Fitting a nanobody to ribosomal protein bL9

A protein surface that mixes hydrocarbon with charge poses a double problem: a binder must cover the nonpolar side chains without stranding the charged ones away from water. The site on bacterial large ribosomal subunit protein bL9 was such a surface, with leucines and isoleucines lying among glutamates and lysines on two helices and the neighboring loops and strand. All structures and changes in binding described here were predicted by computation, and none was measured.

Target sequence: MKVVLLENVKKLGKVGDVVNVSDGYAANFLFPRKLAQVATPDILKRVEQIKVNKAKSEKEEMNKLTELSRSIKDEKIVISAKAKGEKLFGSIDAGAIAKEIKNQLGIEIGRENIKLESPIKEIGEKKINIEFLKNIKTNIIVEVREEK

Starting nanobody sequence: QVQLVESGGGPVEAGGSLRLSCAASGRIDDKNIFAWFRQAPGKEREFLSVLHWPTGYASIADSVKGRFTMSRDPAKITVYLQMNGLKPEDTAVYYCAARAFGAGRGIARPDSYADWGQGTQVTVSS

Co-folded model of the target and the binder:
């Protein structure tokens, strides 16, 4: 029989998928656990509306992140750190950068969004890549100054 | 220069809600950020929230997170502070402020903001 999945079901499909299953599998496993429903026209219409609404919400979020990434591109943050000459006593990692992005730019991002191959250990400017999603990328300038 | 005019303050009972407005005019560009501060009698100005004007992205100080939200209306060139679950300790003059983005100074620092409104009084009674 044709059923529409109400939840993700391992090895069968994702929520909203229309799949053919044996009548016994539907009746004895899927329906009692509320994992699927008979694929009636009314159910299919309702599932399609849920998919449309979800896609709209995701598109709106993507648009906001894209606008934000354009607005912050090449913006500078300044981090003061103790140094001897050009070498820092410590280092500046992604977590510290994320904290200063919030403090100086008012943008909340996670350390996982900051693409830093190794901690910053020197005075100067460094271009730091930021990825919100795989296809939404930007950068900032981190200027490290000696603490006075 | 950005001119800022706050409104929507007044008396409110504890547990109540208010929405403050800050109407902006003058030179507003794609680098502007707006902030809400408050100042209780005998205290320093306290940072509450910041909004990135071009995108509407907003961030709220931890002290009021969950009760206050910041938003904008681009057509009216206005930012808002929605305040819910008000307490007597929220009694203060509330200020709207504006600055350019990316100045290398902390967004919670009042001295980093060039333009300020006159303030609107919020009074929360028991």
């Amino acid at each position: 029989m044709k059923v529409v999945l109400l939840e993700n079901v391992k090895k069968l499909g994702k929520v909203g998928d229309v799949v053919n299953v044996s009548d016994g599998y539907a009746a004895n496993f899927l329906f009692p656990r509320k994992l699927a429903q008979v694929a009636t026209p009314d159910i299919l219409k309702r599932v399609e509306q849920i998919k449309v609404n979800k896609a709209k919400s995701e598109k709106e979020e993507m648009n906001k992140l894209t606008e934000l990434s354009r607005s912050i591109k090449d913006e500078k943050i300044v981090i003061s750190a103790k140094a001897k000459g050009e070498k820092l006593f410590g280092s500046i990692d992604a977590g510290a950068i994320a904290k200063e992005i919030k403090n100086q730019l008012g943008i909340e991002i996670g350390r996982e969004n900051i693409k830093l191959e190794s901690p910053i250990k020197e005075i100067g400017e460094k271009k730091i890549n930021i990825e919100f999603l795989k296809n939404i990328k930007t950068n900032i300038i981190v200027e490290v100054r000696e603490e006075k | 220069q950005v001119q800022l005019v706050e409104s929507g303050g007044g008396p409110v009972e504890a547990g109540g809600s208010l929405r403050l407005s800050c109407a902006a005019s003058g030179r507003i560009d794609d680098k502007n950020i707006f902030a809400w501060f408050r100042q209780a009698p005998g205290k320093e100005r306290e940072f509450l929230s910041v909004l990135h004007w071009p995108t509407g992205y907003a961030s709220i100080a931890d002290s009021v997170k969950g009760r206050f939200t910041m938003s904008r209306d681009p057509a009216k060139i206005t930012v808002y502070l929605q305040m819910n679950g008000l307490k007597p300790e929220d009694t203060a003059v509330y200020y709207c402020a504006a600055r350019a983005f990316g100045a290398g100074r902390g967004i919670a620092r009042p001295d980093s903001y060039a333009d300020w409104g006159q303030g609107t009084q919020v009074t929360v009674s028991s």

Numbering runs sequentially along each chain and follows no antibody scheme. Every replacement was made in the nanobody, and each mutant was built on and compared with the baseline, the best design up to that point.

The first mutant carried Gly106→Arg in CDR3, where the glycine only grazed target Asn103 and Gln104. The replacement was computed to be strongly favorable, and this mutant became the baseline. The arginine formed a salt bridge with target Glu100, suggesting that its long, positive side chain reached a partner unavailable to glycine.

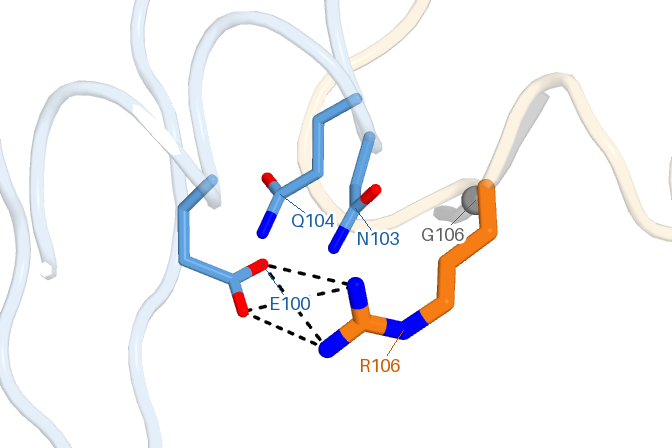
Gly106→Arg near target Glu100, Asn103 and Gln104, with the old side chain in gray, the new one in orange and target residues in blue. Dashes in these pictures mark polar contacts in a single prediction; the text counts only contacts that most of the models share.

Gly102→Asn and Arg106→Leu came together in CDR3. The glycine had brushed target Gln104, while the arginine paired with target Glu100. The pair was computed to be neutral, so the baseline stayed. The asparagine found no steady partner, the leucine rested against target Asn103, and nanobody His52 gained contact with target Leu105 and Ile107. This added packing may have made up for the lost salt bridge.

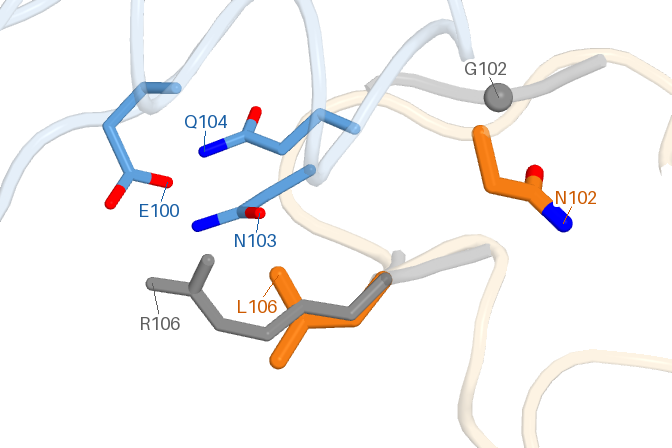
Arg106→Leu and Gly102→Asn, with target Glu100, Asn103 and Gln104.

In CDR1, Asp30→Ser changed a residue that had no steady contact with the target. The result was computed to be unfavorable. Serine made no lasting contact either, but nanobody Ser59 lost its hydrogen bond to the backbone of target Gly106 and its packing against target Glu108. The effect was probably indirect, and the contacts did not show how it arose.

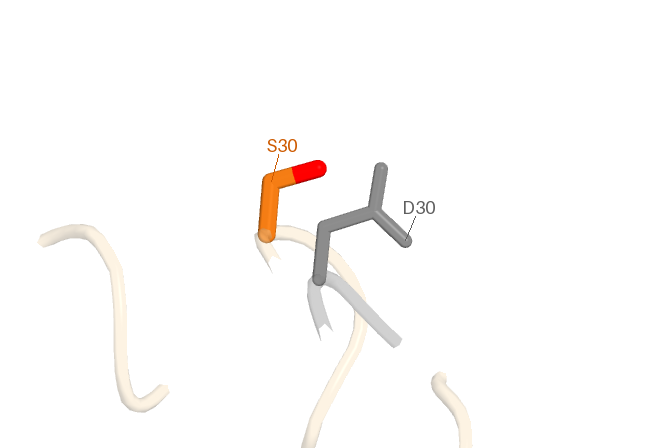
Asp30→Ser, with no target residue near enough to be drawn.

Another mutant combined Thr55→Leu, Gly56→Lys and Ser59→Trp in CDR2. The threonine had lain against target Glu67, the glycine had skimmed target Lys64, and the serine had hydrogen-bonded to the backbone of target Gly106 while touching target Glu108. Together these were computed to be strongly unfavorable, and no reliable complex emerged. Enlarging three small residues may have crowded the interface, though none could be singled out.

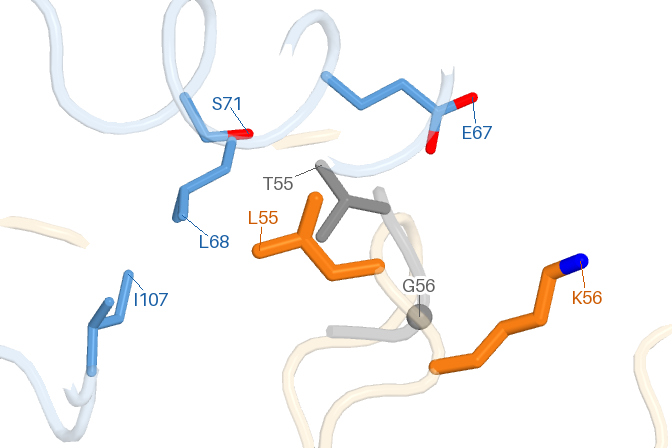
Thr55→Leu and Gly56→Lys, with target Glu67, Leu68, Ser71 and Ile107.

Tyr57→Trp and Ser59→Ala in CDR2 were joined by Ile107→Gln in CDR3. The tyrosine had covered target Leu68 and Ile107 and hydrogen-bonded to the backbone of target Glu108, while the serine contacted target Gly106 and Glu108. The nanobody's isoleucine had sat against target Leu105 and Gly106, its backbone hydrogen-bonded to that of target Asn103. This set was computed to be highly unfavorable and left the binding position uncertain. Removing two hydroxyl groups and making a nonpolar contact polar could each have contributed.

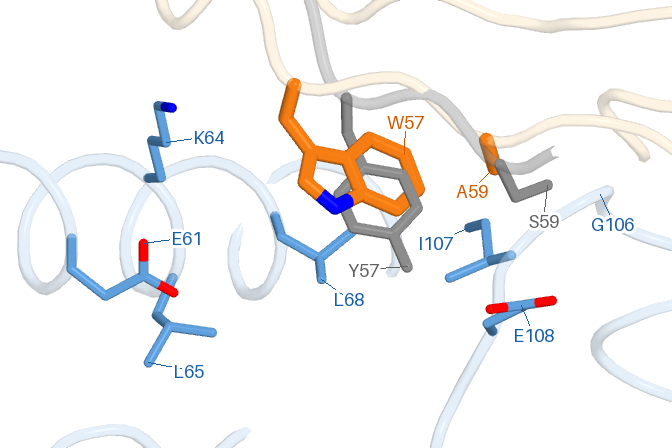
Tyr57→Trp and Ser59→Ala, with target Glu61, Lys64, Leu65, Leu68, Gly106, Ile107 and Glu108.

Ile107→Val, made alone, shortened the side chain lying against target Leu105 and Gly106 by one carbon. It was computed to be unfavorable. Valine kept those contacts and the backbone bond to target Asn103, and nanobody Arg106 gained packing against that asparagine. The contacts offered no clear explanation, although a looser fit in this setting was possible.

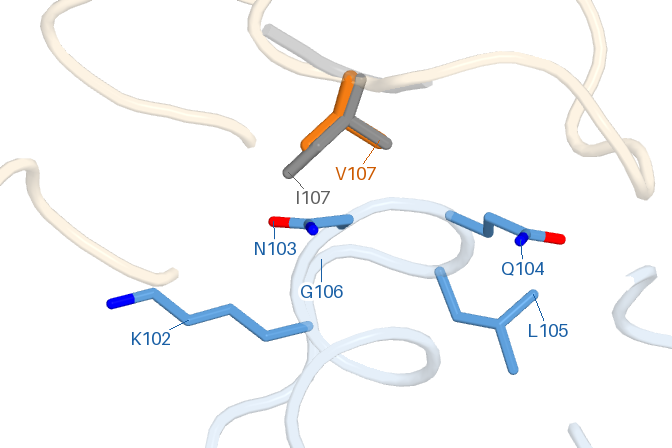
Ile107→Val, with target Lys102, Asn103, Gln104, Leu105 and Gly106.

The next mutant carried Val50→Asn in CDR2 with Arg99→Glu and Arg105→Gly in CDR3. All three original residues made only glancing contact: the valine with target Gly106, both arginines with target Gln104, and nanobody Arg105 also with target Asn103. A strongly unfavorable change was computed, with no dependable model of the complex. These residues may have supported the nanobody's loops, or the sharp shift toward negative charge may have mattered.

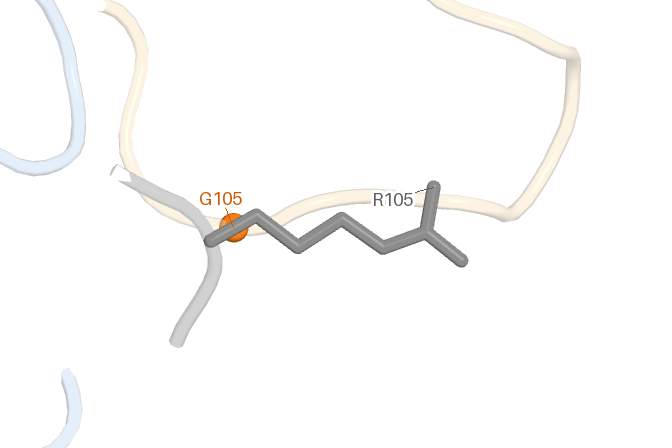
Arg105→Gly, with the mutant laid onto the earlier design's pose and no target residue close enough to be drawn.

Arg105→Tyr was paired with Ile107→Leu in CDR3. The arginine had lightly touched target Asn103 and Gln104, and the isoleucine had rested on target Leu105 and Gly106. This mutant was computed to be unfavorable. The tyrosine remained peripheral, while the leucine kept the backbone bond to target Asn103 and packed against target Gln104 and Leu105. Nanobody Ser59 switched its hydrogen bond from target Gly106 to Glu108, and nanobody Gly104 lost its backbone bond to target Gln104, hinting at a less suitable seating of the loops.

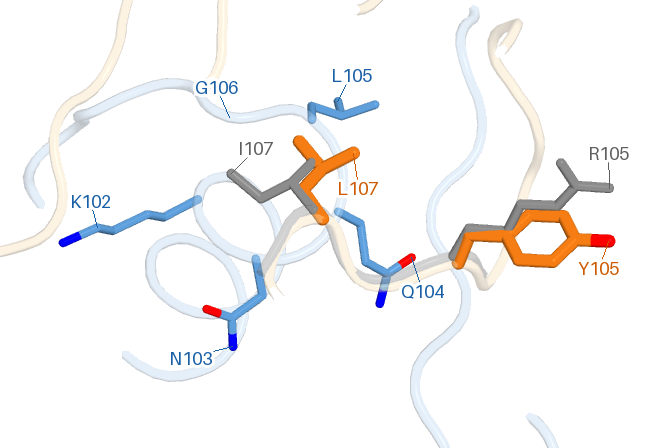
Ile107→Leu and Arg105→Tyr, with target Lys102, Asn103, Gln104, Leu105 and Gly106.

Asp29→Ser, Pro54→Ala and Phe101→Leu altered CDR1, CDR2 and CDR3, respectively. Only the phenylalanine had steady contacts, against target Glu75 and Leu105. The combination was computed to be favorable, and all three replacements entered the baseline. Leucine kept the same partners, and the other two positions still had none. Elsewhere, nanobody Lys31 gained a hydrogen bond to the backbone of target Ser71, and nanobody His52 settled against target Ile107. The loops may have fitted more closely, but no single replacement could be credited.

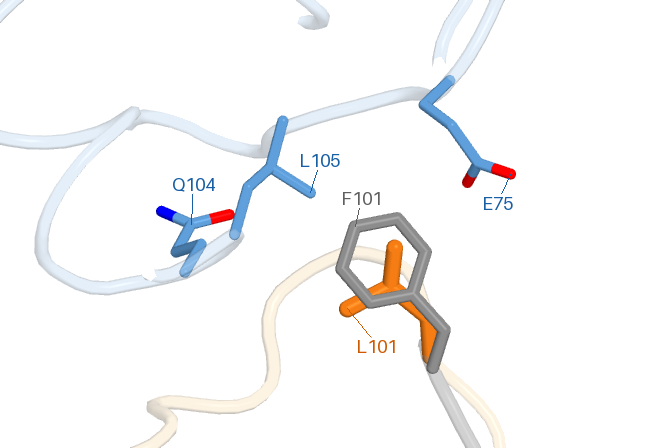
Phe101→Leu, with target Glu75, Gln104 and Leu105.

Tyr57→Ile removed the CDR2 ring that covered target Leu68 and Ile107 and the hydrogen bond to the backbone of target Glu108. On its own, it was computed to be unfavorable. The isoleucine retained only the contact with target Leu68. Nonpolar character was apparently insufficient here, since tyrosine also supplied reach and a hydroxyl group.

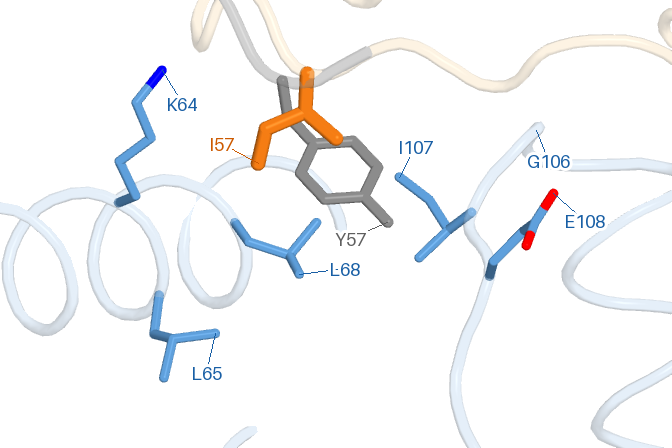
Tyr57→Ile, with target Lys64, Leu65, Leu68, Gly106, Ile107 and Glu108.

Gly104→Ile and Arg106→Thr changed the CDR3 residues that made a backbone hydrogen bond to target Gln104 and the salt bridge to target Glu100. Their joint effect was computed to be strongly unfavorable. The isoleucine instead touched target Val78, and the threonine target Asn103. Nanobody Thr55 also gained packing against target Leu68, and nanobody Arg99 a hydrogen bond to the backbone of target Gln104. These gains evidently fell short, perhaps because two side chains branched next to the backbone restricted the loop's shape.

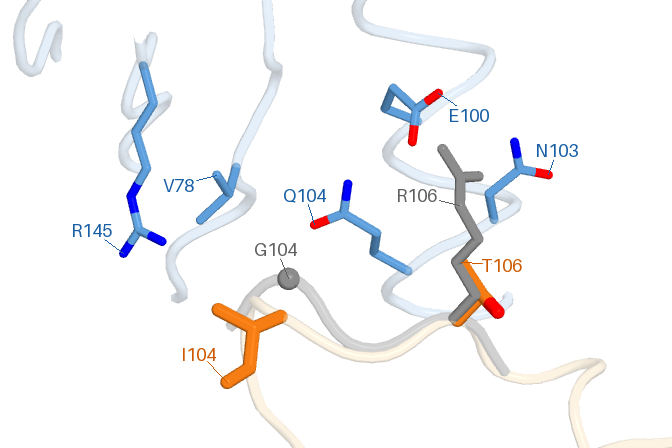
Gly104→Ile and Arg106→Thr, with target Val78, Glu100, Asn103, Gln104 and Arg145.

Thr55→Ser in CDR2 was combined with Ile107→Val in CDR3. The threonine had touched target Glu67, and the isoleucine now lay against target Gln104, Leu105 and Gly106. The pair was computed to be favorable and was carried forward as the baseline. Serine nestled against target Lys64, Glu67 and Leu68, while valine gave up the contact with target Gln104 but kept the backbone bond to target Asn103. Nanobody Tyr57 reached target Leu65, and nanobody Asp30 formed a salt bridge with target Arg70, though it also approached the like-charged target Glu67. Framework Lys65 no longer sat close to the positive target Lys102. Smaller side chains may have allowed a better seating, and valine's earlier result suggested that its effect depended on the surrounding sequence.

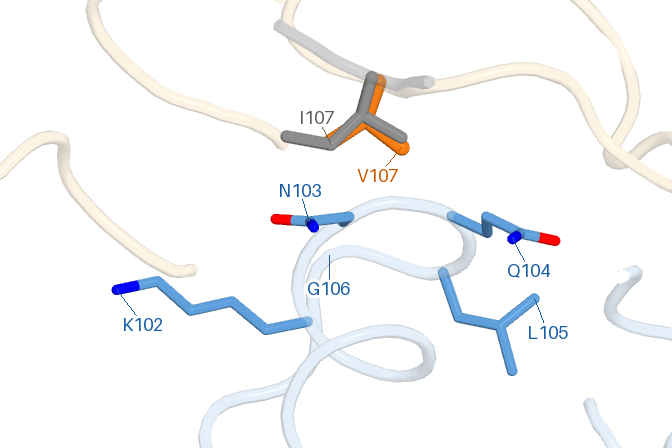
Ile107→Val, with target Lys102, Asn103, Gln104, Leu105 and Gly106.

Tyr57→Asp was then tested with Gly104→Ile. The CDR2 tyrosine had spanned target Leu65, Leu68 and Ile107 and bonded to the backbone of target Glu108, while the CDR3 glycine bonded to target Gln104. The outcome was computed to be highly unfavorable, and the nanobody could not be placed with confidence. A short, negative side chain probably suited the nonpolar patch poorly, but the isoleucine may also have contributed.

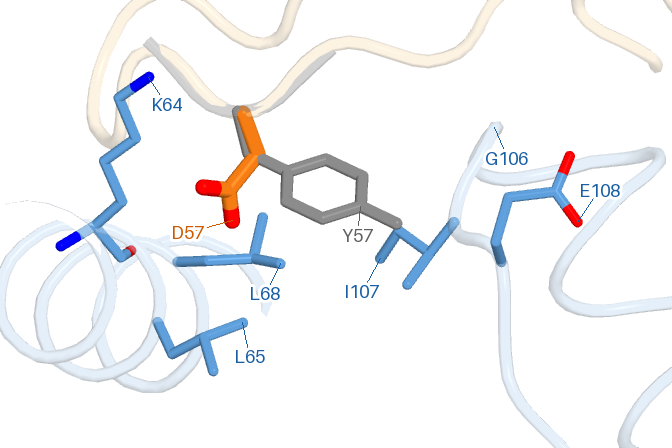
Tyr57→Asp, with the mutant laid onto the earlier design's pose, near target Lys64, Leu65, Leu68, Gly106, Ile107 and Glu108.

Ala103→Pro changed a CDR3 residue resting against target Lys76. It was computed to be neither favorable nor unfavorable, and the baseline was retained. Proline made the same contact, so the loop could probably accommodate its rigid ring.

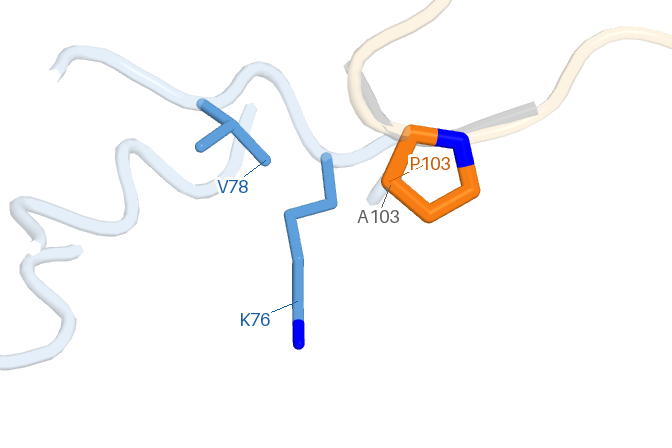
Ala103→Pro, with target Lys76 and Val78.

Asp30→Ser returned in CDR1, alongside Arg105→Pro and Arg106→Ser in CDR3. The aspartate had paired with target Arg70 while lying near target Glu67. Nanobody Arg105 had grazed target Asn103 and Gln104, and nanobody Arg106 had paired with target Glu100 and leaned on target Asn103. Essentially no change was computed, and the mutant was not adopted. The new Ser30 only brushed target Ser71, the proline stayed peripheral, and the new Ser106 hydrogen-bonded to the backbone and side chain of target Asn103. Those bonds, with relief from the repulsion near target Glu67, may have offset the lost salt bridges.

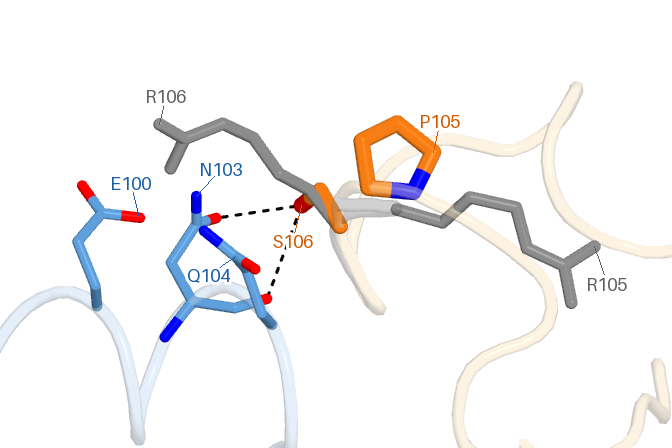
Arg106→Ser and Arg105→Pro, with target Glu100, Asn103 and Gln104.

Arg99→Gln removed a positive charge from a CDR3 residue in faint contact with target Gln104. The effect was computed to be negligible, leaving the baseline in place. The glutamine had no steady partner, and nanobody Arg106 lost its packing against target Asn103. Neither that contact nor the removed charge appeared essential.

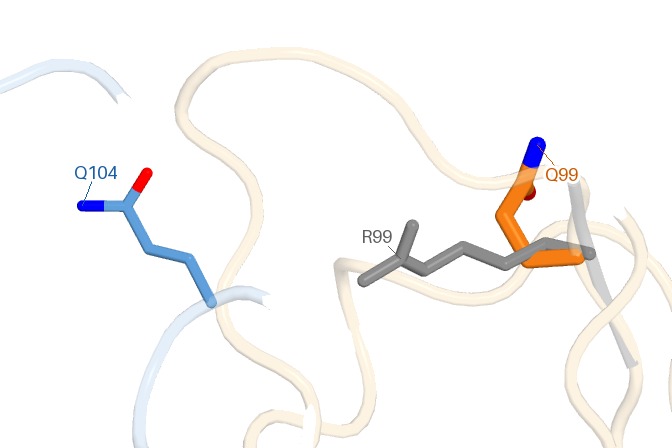
Arg99→Gln, with target Gln104.

Gly104→Gln added a side chain where the CDR3 backbone hydrogen-bonded to target Gln104. This replacement was computed to be neutral and was not kept. The glutamine lay against target Lys76 and Val78, apparently trading the hydrogen bond for packing of similar value. The position therefore had room for more than glycine.

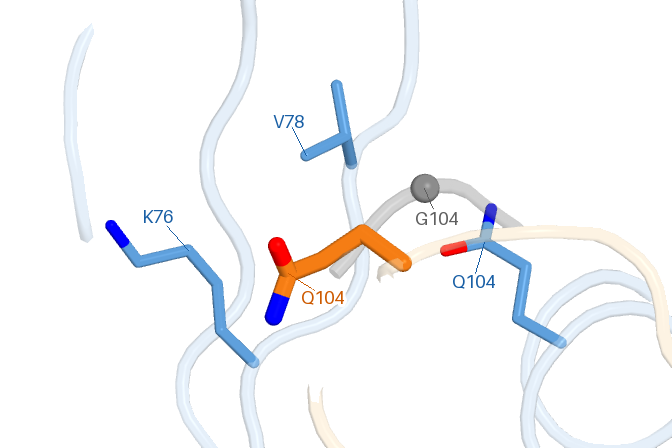
Gly104→Gln, with target Lys76, Val78 and Gln104.

The best design overall carried Asp29→Ser, Pro54→Ala, Thr55→Ser, Phe101→Leu, Gly106→Arg and Ile107→Val. Its predicted binding was far more favorable than that of the starting nanobody, and its interface was modelled with confidence.

Final nanobody sequence: QVQLVESGGGPVEAGGSLRLSCAASGRISDKNIFAWFRQAPGKEREFLSVLHWASGYASIADSVKGRFTMSRDPAKITVYLQMNGLKPEDTAVYYCAARALGAGRRVARPDSYADWGQGTQVTVSS

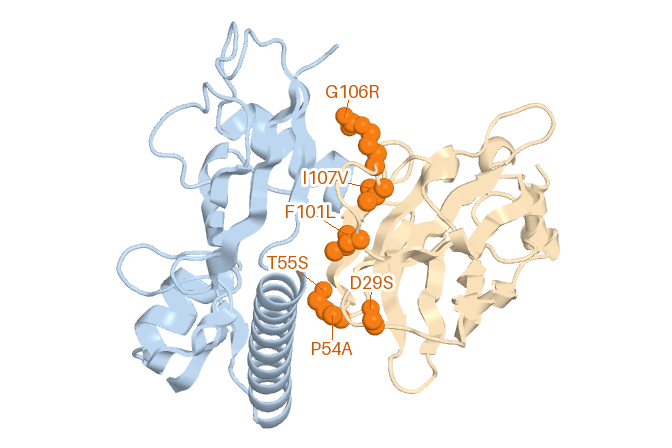
The whole final complex, with the target in pale blue, the nanobody in pale orange and the side chains that differ from the start as orange spheres.

The predictions favored a binder that covered the target's nonpolar residues while hydrogen-bonding to the exposed backbone nearby. In CDR2, nanobody Tyr57 supplied both a ring for target Leu65, Leu68 and Ile107 and a bond to target Glu108. Nanobody His52 added packing and a bond to the backbone of target Leu105, with small hydroxyl-bearing residues fitting at positions 55 and 59. In CDR3, nonpolar residues at positions 101 and 107 met target Leu105, and the backbone at positions 104 and 107 bonded to target Gln104 and Asn103. Around this center, nanobody Asp30, Lys31 and Arg106 paired with target Arg70, Glu75 and Glu100, respectively. Arginine at position 106 was much preferred to glycine, although leucine and serine held level in combination with other replacements.

The predictions argued against giving up Tyr57, enlarging several small CDR2 residues at once, or changing Val50, Arg99 and Arg105 together, all on the nanobody. Isoleucine at position 104 and glutamine at position 107 appeared only in strongly unfavorable combinations and were best treated with caution. Above all, the predictions favored side chains that fitted together, since the same valine at position 107 was unfavorable alone in one baseline and part of a favorable pair in another.